# Side-chain replacements in a nanobody against a bacterial transposase

The target was a bacterial IS200/IS605 family transposase.

Target sequence: MPEDNIHCARGVSSLKAHLVLVPNYRRKVLTRKMLIRLESIFSTLMSKWEGSLVEFNGETDHVHLLIQYNPQTQLSKLINNLKTVSSRYLRKEFSDQINKDYSKKVFWTGGYFIASCGGVSVEQLKKYIQKS

Starting nanobody, numbered sequentially along the chain: EVQLVESGGGVVQPGGSLRLSCAASGFTLSDYMMYWYRQAAGIERELIAAISQKGMTYYVDSVKGRFTISRDNSENTMYLQMNSLRAEDTGLYYCARDNVDLEGGITLGSVASWGQGTLVTVSS

Predicted complex (target, then binder):
Amino acid sequence: MPEDNIHCARGVSSLKAHLVLVPNYRRKVLTRKMLIRLESIFSTLMSKWEGSLVEFNGETDHVHLLIQYNPQTQLSKLINNLKTVSSRYLRKEFSDQINKDYSKKVFWTGGYFIASCGGVSVEQLKKYIQKS
Amino acid sequence: EVQLVESGGGVVQPGGSLRLSCAASGFTLSDYMMYWYRQAAGIERELIAAISQKGMTYYVDSVKGRFTISRDNSENTMYLQMNSLRAEDTGLYYCARDNVDLEGGITLGSVASWGQGTLVTVSS
């Protein structure tokens, strides 16, 4: 079913985006301990960027984030920060597991999937519009 | 001032239950990843359970299915429900707050803040 692409209203105090990050080569490397740590790292970083991590879900080979951020935020800079910091923390805290496959290699793929307000779930967008 | 105060420890028979509390002050508990650690005599402190800002939980295999970490944000208190206790669960139990070192942030943070611990003794 095609997504219902509704333009977000200008003048709201925050925007939402879905973000998917994938380990390089899409290896099944993410353990439960890594995932809880990633949720914590991403939650802390989003707060530092004056936003929030609304939802976090992970599998062994990818993570899904629903982030809420200020309209003034340069989204590409935010996403690069999330990737860079999380990669460094994972390498520091789980070095034995990570270095097997990623010694001197980039941990996250260079790309990411993102769907902004126009790509969020129709249900969430309808609730947002109805409140305005 | 950040402060963590553990309570609820005591002497219990094998198979028994205890609920530990960690009262936090000086910060909002749900803004941080929180931990329970234990320390048996002559052994380094070991992580046994964690709860993230969004409520995701982790347990080491030795306590999984027997222990439950939880929190009450209105009381700013974290709990550890310990069921089916065994002699090897004997030790000093600590709660701890994580301080994430954010390389992309402005502040280099360190270090779990620790409480003073509460003693759990499992003996017949």

All structures and effects described here were predicted by a structural model and were not verified by experiment.

## Trial 1: M33S

The M33S replacement was predicted to reduce affinity greatly. In CDR1, methionine had rested against target I36, R37 and S40, whereas with serine the nanobody could not be placed reliably. The starting design probably depended on that long side chain, and it remained the incumbent.

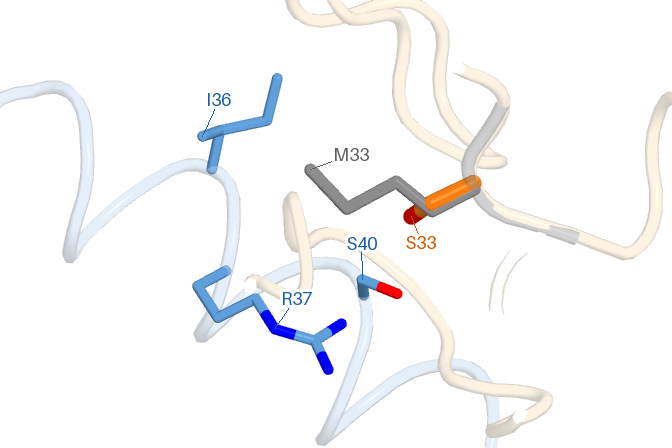
M33S overlaid on the incumbent's pose, with the old side chain gray, the new one orange, and target I36, R37 and S40 blue. The close-ups each come from a single predicted structure, whose polar contacts are dashed; the description keeps to bonds found in a majority of the models.

## Trial 2: M33I

For M33I, the prediction was much weaker binding. No dependable binding mode emerged, although isoleucine is also hydrophobic. In this background, methionine's reach and flexibility beside the target helix seemed to matter more than hydrophobicity alone.

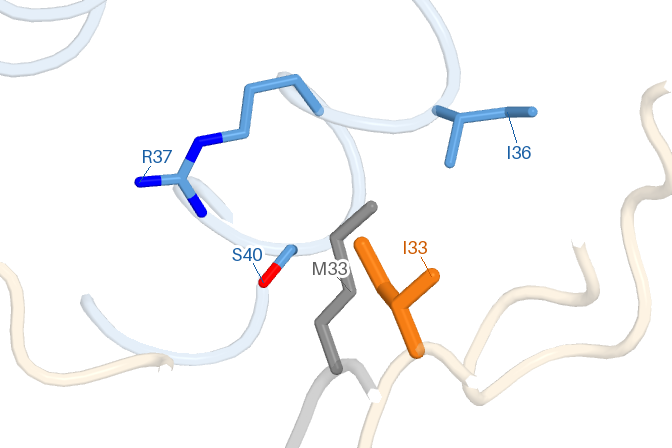
M33I beside target I36, R37 and S40.

## Trial 3: Y58R

The model classed Y58R as strongly affinity-reducing. The CDR2 tyrosine had lain against target K33 and I36, and the variant's placement became uncertain. Arginine removed an aromatic surface and may have brought an unfavorable positive charge near target R32 and K33.

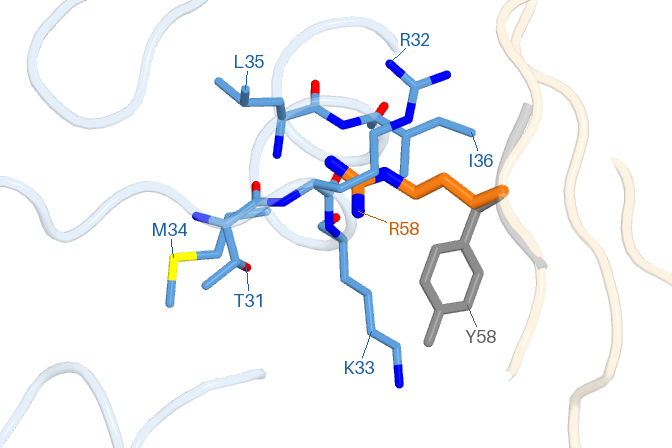
Y58R overlaid on the incumbent's pose near target R32, K33 and I36.

## Trial 4: V100M

In the V100M variant, the predicted interaction was strengthened. This CDR3 side chain exchanged contact with target Y89 for target T44. Meanwhile, binder L108 gained contacts with target K33 and F94 and a backbone hydrogen bond to E93, while binder M33 lost its packing against target R37. The benefit may therefore have come partly from a shift of the loop. V100M was carried forward.

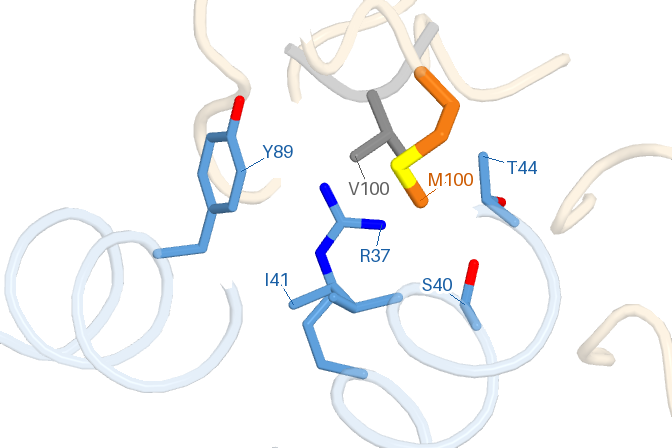
V100M among target S40, I41, T44 and Y89.

## Trial 5: Y58R, E103M, I106V and T107I

Together, Y58R, E103M, I106V and T107I were predicted to reduce affinity sharply. In the incumbent's CDR3, E103 had grazed target Y89, I106 had brushed target R37, Y89 and E93, and T107 had leaned on target K92. No reliable complex emerged. Because Y58R had already been damaging alone, the result said little about its companions.

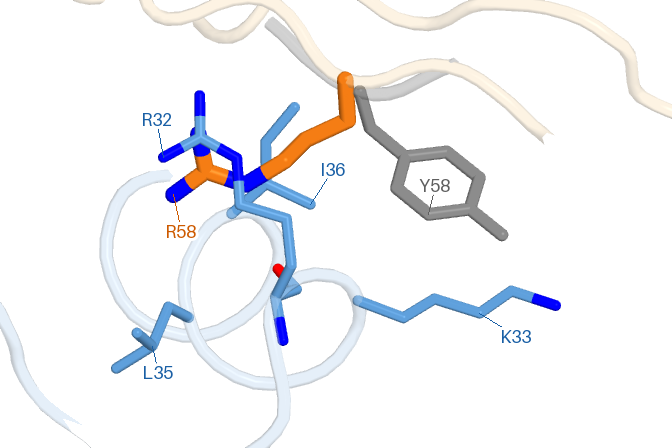
Y58R overlaid on the incumbent's pose beside target R32, K33, L35 and I36.

## Trial 6: K54L

For K54L, the prediction was stronger binding. The CDR2 lysine had contacted target E39 and L53 and hydrogen-bonded to the latter's backbone. Leucine gave up that bond, kept the packing and the backbone hydrogen bond to E39, and added contact with target E55. A compact hydrophobic side chain apparently suited this meeting of helix and strand. K54L joined V100M in the incumbent.

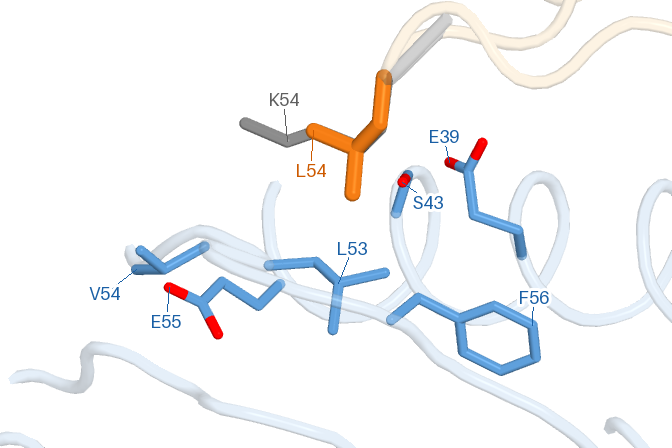
K54L beside target E39, L53, V54 and E55.

## Trial 7: S52Y, Y58F, L102Q and I106K

The combination of S52Y, Y58F, L102Q and I106K was classed as strongly affinity-reducing in the model. Binder S52 had touched target I36 and hydrogen-bonded to E39, while binder Y58 had covered target K33 and I36. Binder L102 had met target T44, L45 and Y89, the last also touched by binder I106.

The variant had no trustworthy placement. Crowding at position 52 or added polarity at 102 could have been responsible, but no replacement was isolated.

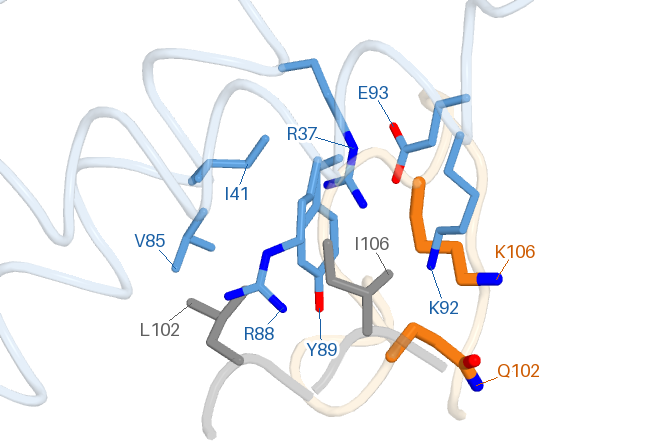
L102Q and I106K overlaid on the incumbent's pose near target I41, Y89, K92 and E93.

## Trial 8: G109E

In the G109E variant, the computed interaction was greatly weakened. This CDR3 glycine had made no consistent target contact, so contacts did not explain why the complex became uncertain. The loop may have needed glycine's small size or backbone freedom.

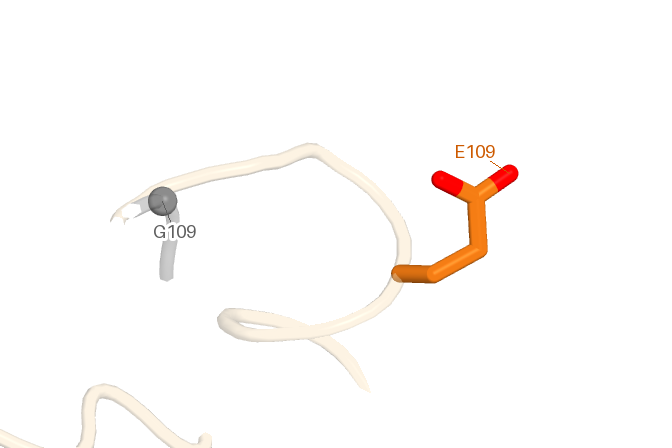
G109E overlaid on the incumbent's pose, with no target residue close enough to draw.

## Trial 9: M56V

The M56V replacement greatly reduced the expected affinity. The CDR2 methionine had spanned target R32, L35 and I36 on the helix and F56 on the strand. Valine, which gave no reliable complex, was probably too short to cover this largely hydrophobic patch.

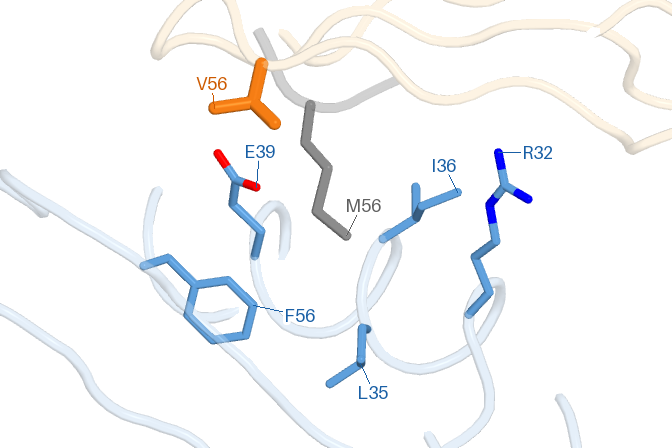
M56V beside target R32, L35, I36 and F56.

## Trial 10: D101F, L102M, E103S and G109W

With D101F, L102M, E103S and G109W together, the prediction was much weaker binding. Binder D101 had only skimmed target Y89, but L102 had lain against target T44, L45 and Y89, and E103 had formed a salt bridge with target K48. The variant could not be positioned with confidence. Losing the charge pair, the leucine's shape or binder G109 were all plausible causes, and the trial could not separate them.

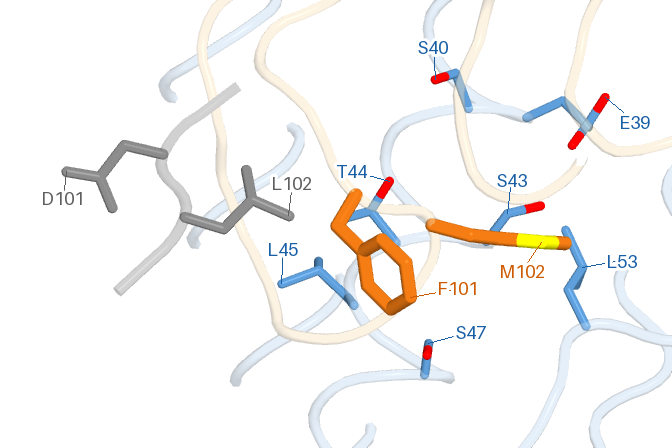
L102M and D101F overlaid on the incumbent's pose near target S40, S43, T44 and L45.

## Trial 11: L102Y

The model classed L102Y as strongly affinity-reducing. Leucine's fit against target T44, L45 and Y89 gave way to an uncertain binding mode. The space was perhaps too confined for a rigid ring tipped with a hydroxyl.

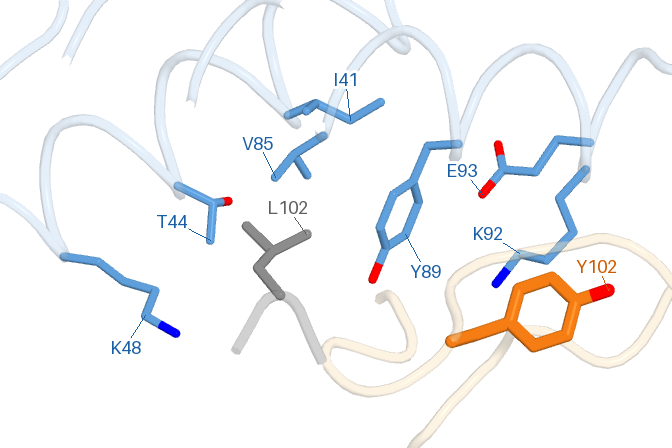
L102Y overlaid on the incumbent's pose among target I41, T44, K48 and Y89.

## Trial 12: Q53D

In the Q53D variant, the modelled interaction was severely weakened. The CDR2 glutamine had hydrogen-bonded to target S40, including its backbone, and T44, while resting against S43. No dependable complex emerged with aspartate, whose shorter, charged side chain lacks a hydrogen-bond donor and probably could not sustain that network.

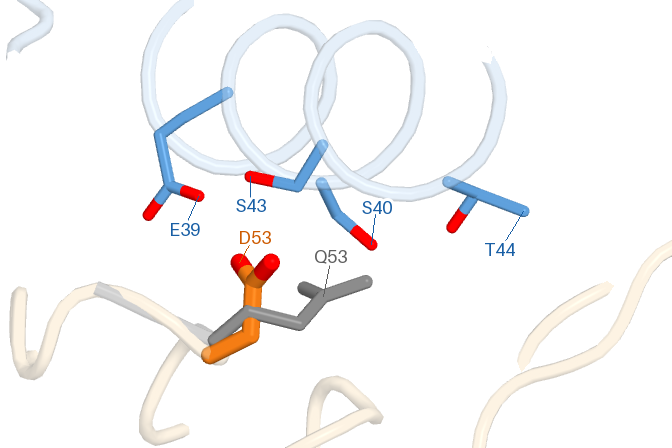
Q53D overlaid on the incumbent's pose beside target S40, S43 and T44.

## Trial 13: M56W

The M56W replacement was predicted to reduce affinity. Tryptophan kept methionine's contacts with target R32, L35, I36 and F56 and also reached N57, so lost contacts did not explain the decline. The penalty was milder than valine's, suggesting that the patch tolerated excess bulk better than short reach but preferred a flexible chain.

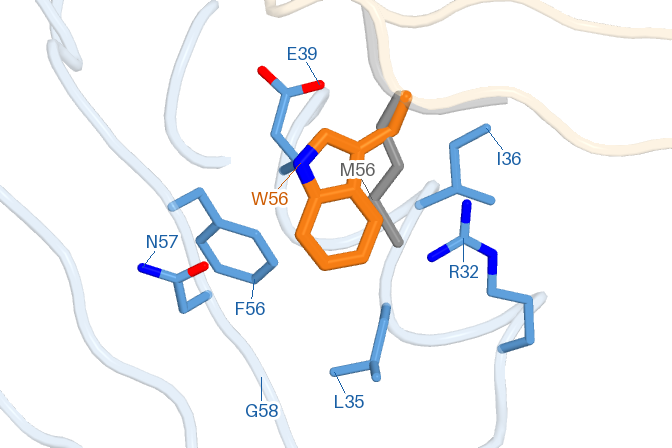
M56W beside target R32, L35, I36, F56 and N57.

## Trial 14: M33S, M100V, I106T and L108H

For M33S, M100V, I106T and L108H combined, the prediction was stronger binding. Binder S33 only grazed target I36 and S40, where methionine had pressed against both and R37. Binder M100 had by then lain against target I41, whereas the restored valine brushed target S40 and T44. At binder position 106, packing against target Y89 loosened to glancing contact with Y89 and K92. Neither side chain at 108 engaged the target consistently.

Elsewhere, binder framework residue L47 reached target K33, and binder D98 gained a hydrogen bond to target S40. Binder Q53 traded its bonds with target S40 for one with S43, and binder S52 lost its packing against target I36.

The smaller side chains may have let the interface resettle, although no single replacement could be credited. Since M33S alone had been very damaging, its effect evidently depended on context. The variant became the incumbent, retaining K54L.

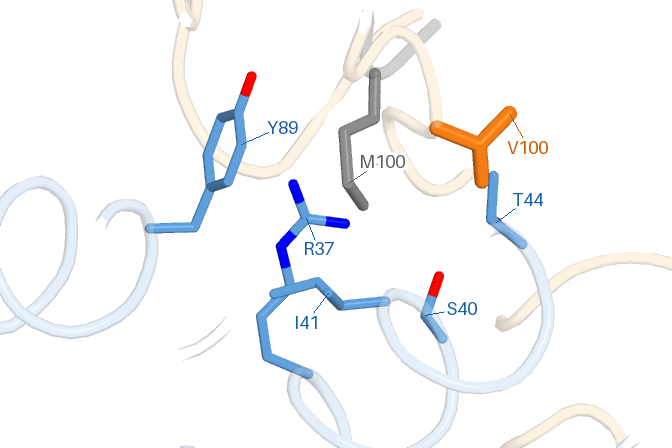
M100V among target S40, I41, T44 and Y89.

## Trial 15: L102H

The model classed L102H as affinity-reducing. Leucine had nestled against target I41, T44, L45 and Y89. Histidine exchanged I41 and T44 for target K48 and V85, hydrogen-bonded to K48, and made backbone hydrogen bonds to target R88 and Y89. Binder D101 also gained a backbone hydrogen bond to Y89. These polar contacts apparently did not repay the loss of leucine's hydrophobic fit, and the incumbent was kept.

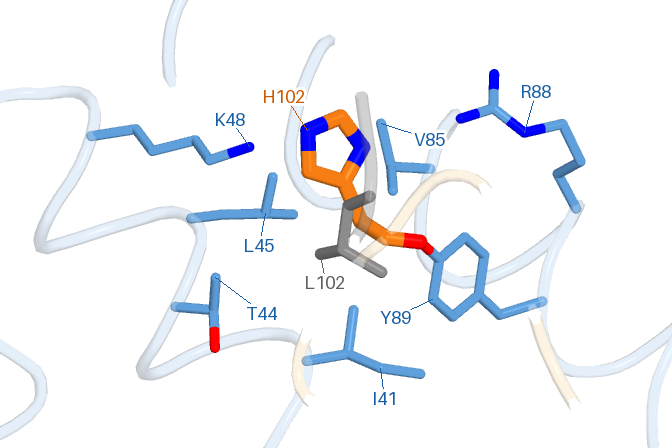
L102H among target L45, K48, V85, R88 and Y89.

## What the predictions favored

The best design came from trial 14 and was predicted to bind far better than the start, with a confidently modelled interface. It carried M33S, K54L, I106T and L108H, position 100 having returned to valine.

Final sequence: EVQLVESGGGVVQPGGSLRLSCAASGFTLSDYSMYWYRQAAGIERELIAAISQLGMTYYVDSVKGRFTISRDNSENTMYLQMNSLRAEDTGLYYCARDNVDLEGGTTHGSVASWGQGTLVTVSS

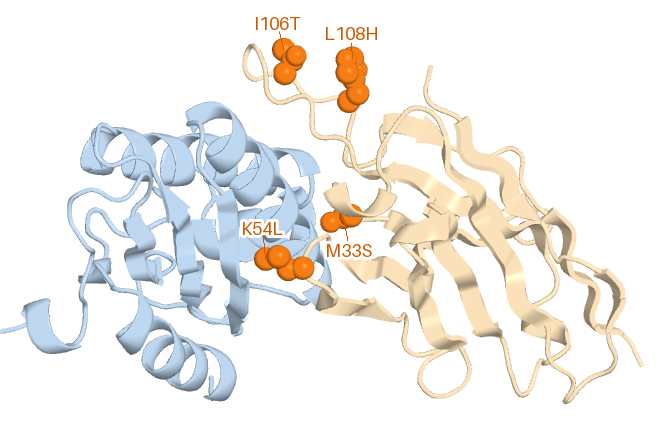
The final complex, with the target pale blue, the binder pale orange, and side chains differing from the start as orange spheres.

In CDR2, the predictions favored hydrophobic cover for the target's helix and neighboring strand: leucine at 54 against target E39 and L53 through F56, flexible methionine at 56 against target L35, I36 and F56, and tyrosine at 58 over target R32, K33 and I36. Beside them, the binder's small S52 and neutral Q53 supplied hydrogen bonds to target E39 and S43.

In CDR3, they favored leucine at 102 against target I41, T44, L45 and Y89. Acidic binder residues D98 and E103 paired with target R37 and K48, respectively, although neither was tested alone.

The predictions disfavored aspartate at binder position 53, short or bulky side chains at 56, arginine at 58, polar rings at 102, and loss of glycine at 109. Methionine at 33 proved dispensable only alongside other replacements. Overall, a suitable shape appeared to matter more than additional contacts.